Scientist: The target is a lipoyl-binding domain-containing protein from Bacillaceae: MMEYEVFPKRWGNGQIITSPVKGSVVCIRVETGGKVLEQELIVMIREERGNVKQILTGTNGIVDKVSVKVGDKVVRGDVLLFIKEVL

The starting nanobody, numbered sequentially, is: QVQLQESGGGLVQAGESLRLSCAASGGTSSIIAMGWFRQAPGKEREFVASITWSTGRTYAMDFVKGRFTISRDNSKNTLYLQMNSLKPEDTAVYYCAALGSDVPYYGGGYFGYWGQGTQVTVSS

Backbone model:
Amino acid sequence: MMEYEVFPKRWGNGQIITSPVKGSVVCIRVETGGKVLEQELIVMIREERGNVKQILTGTNGIVDKVSVKVGDKVVRGDVLLFIKEVL
Amino acid sequence: QVQLQESGGGLVQAGESLRLSCAASGGTSSIIAMGWFRQAPGKEREFVASITWSTGRTYAMDFVKGRFTISRDNSKNTLYLQMNSLKPEDTAVYYCAALGSDVPYYGGGYFGYWGQGTQVTVSS
Repeated sequence: MMEYEVFPKRWGNGQIITSPVKGSVVCIRVETGGKVLEQELIVMIREERGNVKQILTGTNGIVDKVSVKVGDKVVRGDVLLFIKEVL
Repeated sequence: QVQLQESGGGLVQAGESLRLSCAASGGTSSIIAMGWFRQAPGKEREFVASITWSTGRTYAMDFVKGRFTISRDNSKNTLYLQMNSLKPEDTAVYYCAALGSDVPYYGGGYFGYWGQGTQVTVSS
């Protein structure tokens, strides 16, 4: 089962993307310095029950830092990556 | 619901240290992560560091790496920021913030609870 989440467009100067679920990082579609567009898929996380949560951006920006790698175990609230909003 | 109170700010000279504390109360079982943000005069609020409450895993911006250490005491529901080797550019109001499970999920990086802030002033 595939589910996705969209983060809000604005939450200050820079965007901190956290994991909404406990699971394993199975895909990272971005790299540091890369440009992202609103609603672009950036990370996928597989939950213990097999569901895959798709994490999308809520804004346009430049990836400032990627804090995880494929295979990492995460819980709710773990930081996945930082996006610097570009206007 | 969750209430946050910062303390420990003050006036210090460059090179000195300060330790900030943030006590959380009310609904604290819903806390997923806590963090520190800062806002200097005339600038936008910026993220400093955060900690995942359940695991203690920490994240910090590069501009403070090696100088600031975020930590927590689960038994007291208290967040700390140890600030060493302070520089005049660290002068700001420092805010404690919390990511709660009771805030609508679409704010995954959305810290929905905020303290009133504590002033840190670093003179040269």

All structures and binding effects here are computed estimates, untested by experiment.

What do the nanobody mutations S50P and Y106D do?

Colleague: They score below the starting design, which remains the current lead. S50 in CDR2 grazes target V79, and Y106 in CDR3 grazes target V6, F7 and P8. The variant cannot be placed reliably, so contacts offer no explanation.

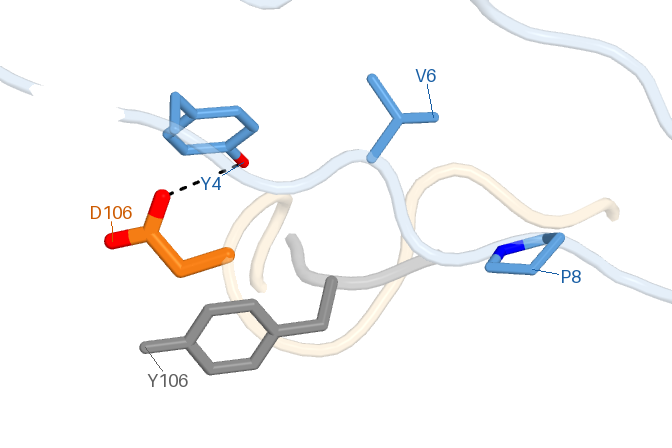
Y106D beside target Y4, V6 and P8, with the old side chain gray, the new orange and target residues blue. Each close-up shows one of several predicted models, with close polar atoms joined by dashes; a bond that most other predictions lack is treated as absent in the text.

Scientist: And G109S with Y110S, in CDR3?

Colleague: They score about level, so neither is kept. S109 only brushes the target, and position 110 loses its packing on target W11. The nanobody shifts so that its framework R45 and W114 meet that tryptophan instead, perhaps compensating.

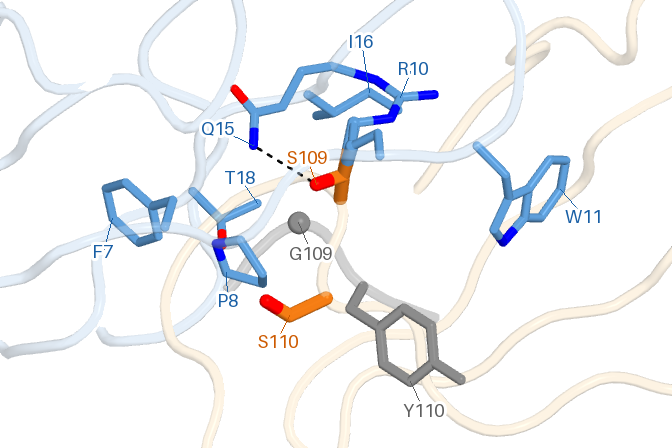
G109S and Y110S with target W11, Q15, I16 and T18.

Scientist: How about L99E and P104N, also in CDR3?

Colleague: The calculation favors them, making this the current lead. L99 only skims target T18 and G77, whereas glutamate packs against T18 and hydrogen-bonds to it, a plausible benefit of a polar group. N104 brushes target P20, where proline had no stable contact. The pose also moves, so the credit is uncertain.

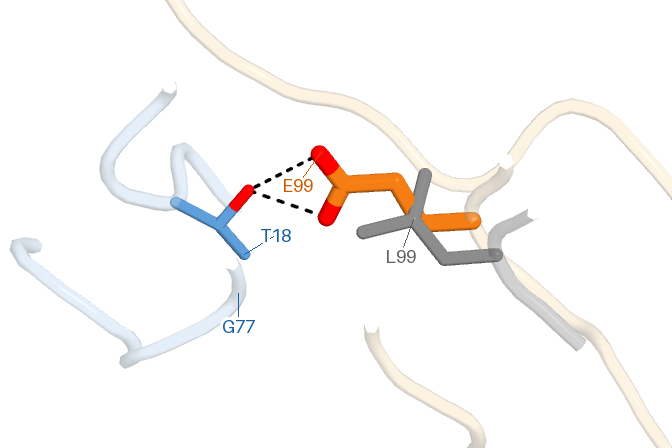
L99E with target T18 and G77.

Scientist: What about V103F and Y110T in the same loop?

Colleague: That variant scores above the current lead and replaces it. F103 reaches target F7, giving aromatic packing that valine lacked. In a shifted pose, T110 trades tyrosine's glancing contacts for packing on target W11 and a hydrogen bond to the target's I16 backbone. Either could contribute.

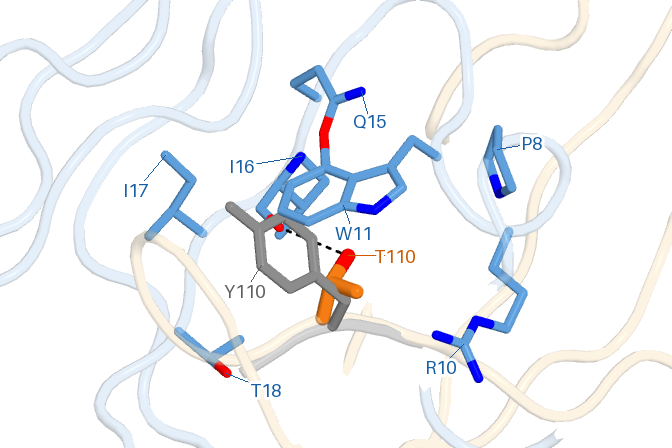
Y110T with target W11, I16 and T18.

Scientist: What happens with I32G, in CDR1?

Colleague: It is expected to help, and is carried forward. Isoleucine packs on target R76, which glycine only grazes. The binder resettles, losing T52's hydrogen bond to the target's G77 backbone, but its S30 backbone now bonds to R76 and its E99 forms a salt bridge there. Removing bulk seems to let polar partners reach the arginine.

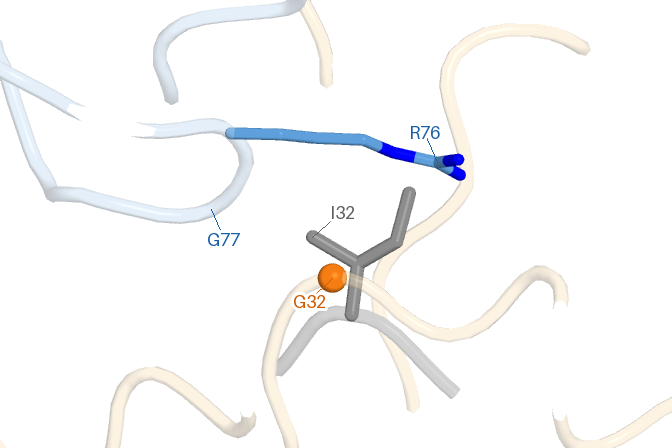
I32G with target R76 and G77.

Scientist: And Y105R with Y106D, in CDR3?

Colleague: These are inferior by the score, and are dropped. Y105 merely brushes target V6, but Y106 now hydrogen-bonds to target E38 and the L56 backbone, and packs on Q39 and L56 through G58. Neither replacement holds a stable contact, so losing that patch may be the cost.

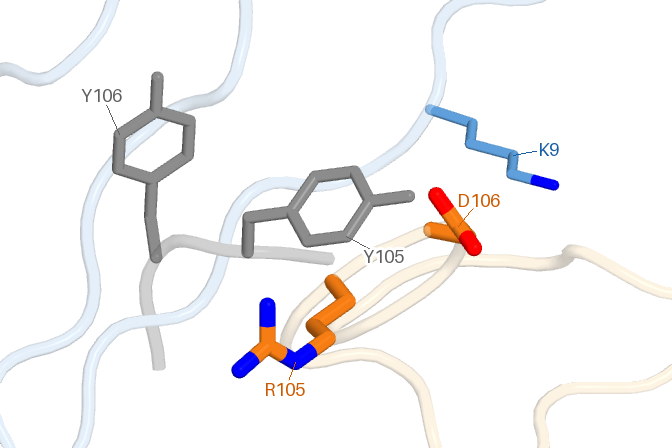
Y106D and Y105R with target K9, the old binder overlaid on the new pose.

Scientist: What does the reversion T110Y do?

Colleague: It scores about the same, and threonine stays. The hydrogen bond to the target's I16 backbone gives way to packing on I17. Binder T52 and R57 gain packing, while Y106 loses some. This pose apparently accepts either residue.

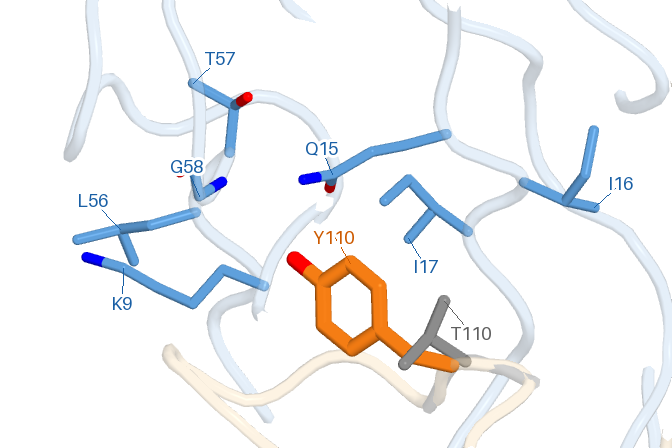
T110Y with target Q15, I16 and I17.

Scientist: How do G100A, Y106D and Y113F fare together in CDR3?

Colleague: They score far above the current lead, and all three are kept. A100 grazes target R76 as glycine did, and position 113 has no lasting contact either way. D106 leaves tyrosine's patch to pack on target K9, despite the like charge of target E5 nearby.

The nanobody repositions, giving up R45's packing on target W11 and T110's bond to target I16. Its framework F37 now packs on target N13, and its R45 and F47 backbones bond to target Q15. That new fit may explain the gain, but Y106D also appears in two disfavored variants, so it cannot take the credit alone.

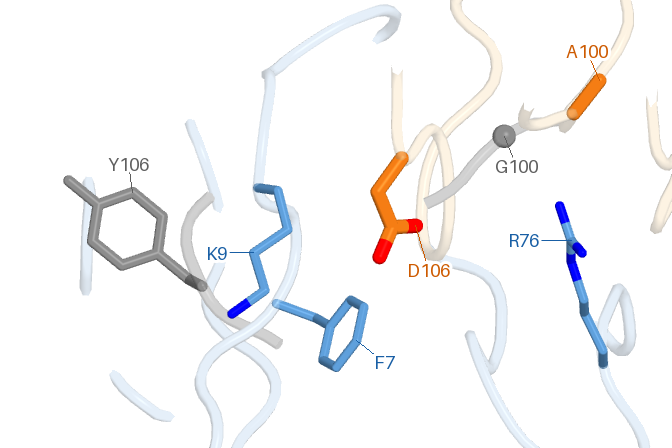
Y106D and G100A with target F7, K9 and R76, the old binder overlaid on the new pose.

Scientist: What about S50N, Y59A and Y105L?

Colleague: The calculation strongly disfavors them, so the current lead stands. N50 adds a bond to the target's G77 backbone and packs on V79. But Y59, in CDR2, packs on and hydrogen-bonds to both target D78 and V79, and alanine retains only the V79 packing. L105 loses tyrosine's contact with target R10. Losing these tyrosines probably outweighs the new bond.

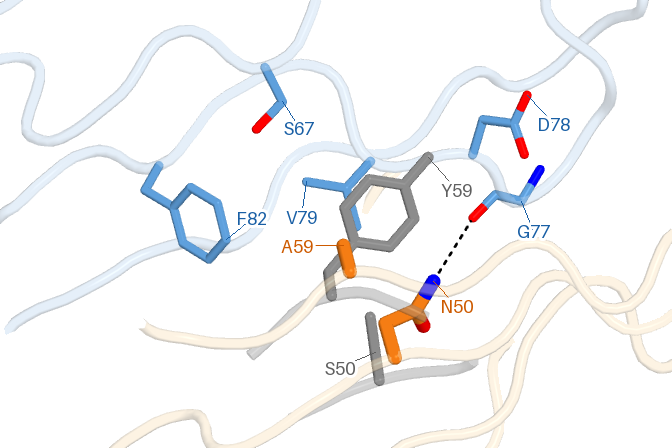
Y59A and S50N with target G77, D78 and V79.

Scientist: And A100H, D106N and G108D in CDR3?

Colleague: They are expected to hurt considerably, and are discarded. H100 still just grazes target R76, and D108 packs on target P8, which glycine only skimmed. N106 removes the like-charge pairing with target E5 but loses the K9 packing. The pose shifts and the framework contacts with target N13 and Q15 vanish, which may matter more than relieving repulsion.

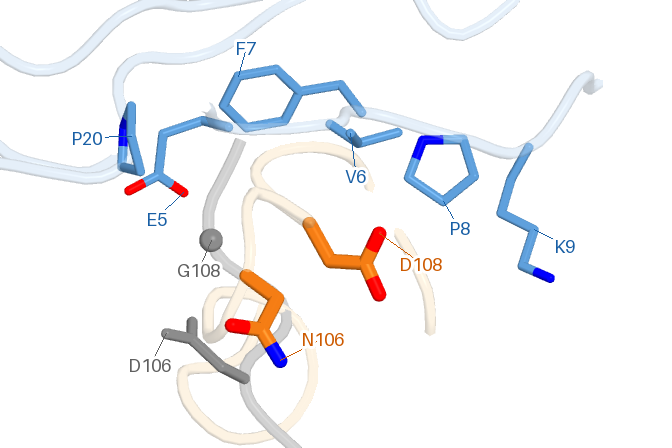
G108D and D106N with target E5, P8 and K9.

Scientist: How about T55L, Y59H and E99L?

Colleague: This variant is far inferior by the score and is not kept. In the current lead, T55 in CDR2 brushes target V75, Y59 holds target D78 and V79, and E99 pairs with target R76. Leucine cannot form that salt bridge, and histidine has less reach than tyrosine, but without a dependable pose the cause is unresolved.

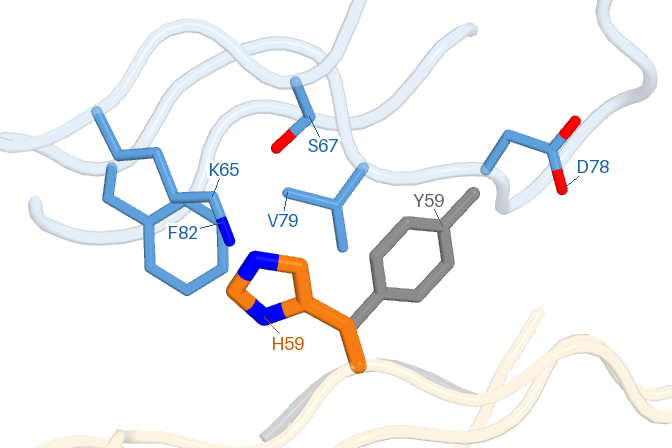
Y59H with target D78 and V79, the variant overlaid on the earlier design's pose.

Scientist: What do G32Q, T52A and N104S do?

Colleague: They score far below the current lead, which stays. G32 lightly touches target R76 and G77, N104 brushes target R10, and T52 in CDR2 hydrogen-bonds to target D78 and the G77 backbone. Alanine lacks that hydroxyl and glutamine adds bulk, though again no reliable pose shows what happens.

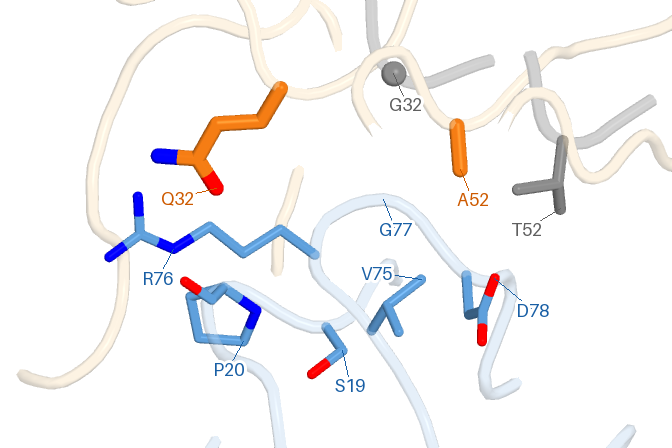
T52A and G32Q with target R76, G77 and D78.

Scientist: And S30D with T110N?

Colleague: They are heavily disfavored by the calculation and are dropped. D30, in CDR1, preserves serine's backbone bond to target R76. By now, T110 packs on target P8 and G12 and hydrogen-bonds to G12, N13 and T18. Asparagine instead packs on target W11 and bonds to the I16 backbone, and the framework loses target N13 and Q15. Threonine seems to suit this newer pose more specifically than the earlier one.

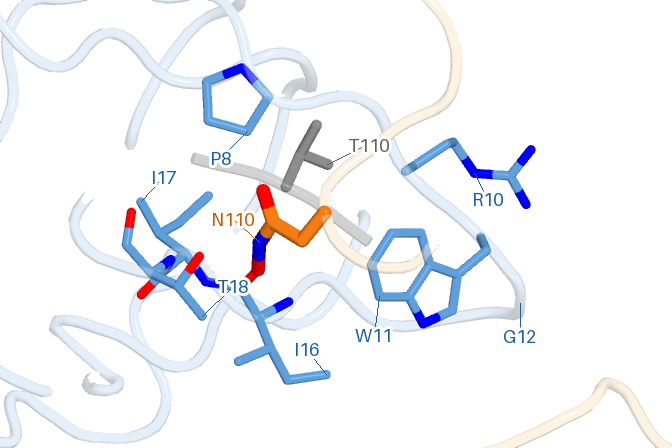
T110N with target P8, W11, G12 and I16.

Scientist: What about E99L with T110V?

Colleague: The pair scores well below the current lead, a large drop, so neither stays. L99 packs on target T18 and R76 but forms no salt bridge. V110, shaped like threonine without the hydroxyl, packs on target F7 and P8 but loses the hydrogen bonds. Binder T52 and Y59 also lose bonds to the target backbone. Packing appears a poor substitute for these polar contacts.

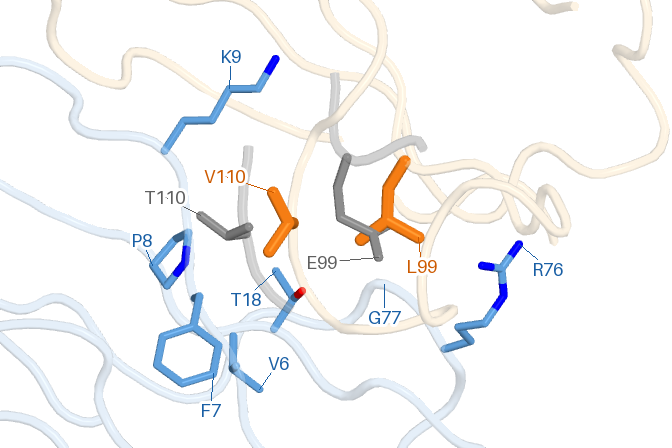
T110V and E99L with target F7, P8, T18 and R76.

Scientist: How does G32E fare on its own?

Colleague: It is expected to hurt badly, so glycine stays. Unlike glycine, E32 packs on target R76 and forms a salt bridge. However, binder E99 loses its own bridge and bonds to target T18 instead, while binder S101 loses its bond to R76. The new glutamate seems to displace existing partners, consistent with isoleucine and the glutamine variant also scoring below glycine.

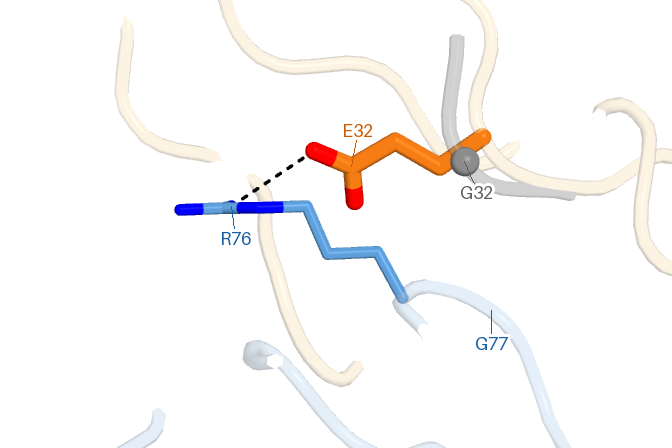
G32E with target R76 and G77.

Scientist: And G109L?

Colleague: It is far inferior by the score and is not adopted. G109's backbone hydrogen-bonds to target T18, whereas leucine has no lasting contact. The binder shifts, its F37 moves from target N13 to W11, and its bonds to target Q15 disappear. The variant with serine here was neutral in the original pose, but this pose apparently cannot accommodate leucine.

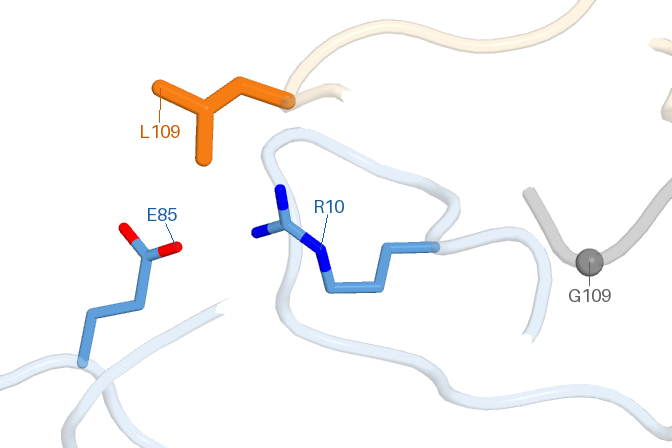
G109L with target R10 and E85, the old binder overlaid on the new pose.

Scientist: Which design is best overall?

Colleague: The one carrying I32G, L99E, G100A, V103F, P104N, Y106D, Y110T and Y113F. It scores far above the start, with a confidently predicted interface: QVQLQESGGGLVQAGESLRLSCAASGGTSSIGAMGWFRQAPGKEREFVASITWSTGRTYAMDFVKGRFTISRDNSKNTLYLQMNSLKPEDTAVYYCAAEASDFNYDGGGTFGFWGQGTQVTVSS

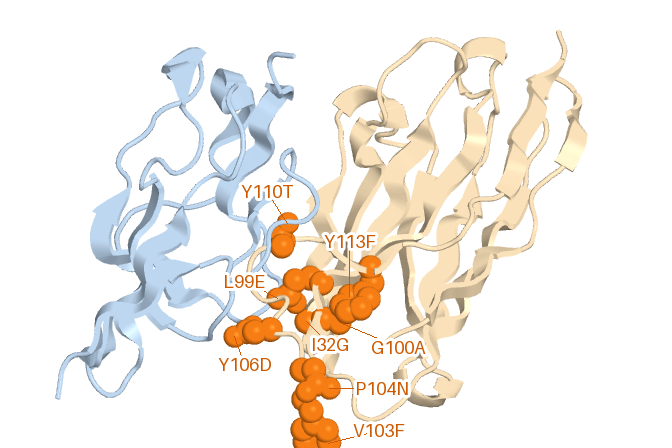
The final complex, with the target pale blue, the binder pale orange and changed side chains as orange spheres.

Scientist: What does this target want from a binder?

Colleague: The predictions favor polar partners around target R76: glutamate at binder 99, serine at 101 and the backbone of 30, with glycine at 32 leaving room. Target G77 through V79 suit the binder's T52 hydroxyl and Y59 ring and hydroxyl. In CDR3, glycine at 109 and threonine at 110 bond to target T18, G12 and N13, while Y105 and D106 rest on target R10 and K9. Binder F37, F47, M61 and F111 supply hydrophobic cover across target I16 and F82, and framework backbone bonds hold target Q15.

The calculations argue against bulk at binder 32 or 109, even when a charge at 32 adds a salt bridge. Less directly, since those mutations come in combinations, they argue against removing the polar groups at 52, 59, 99 and 110, or shifting the framework away from target N13 and Q15.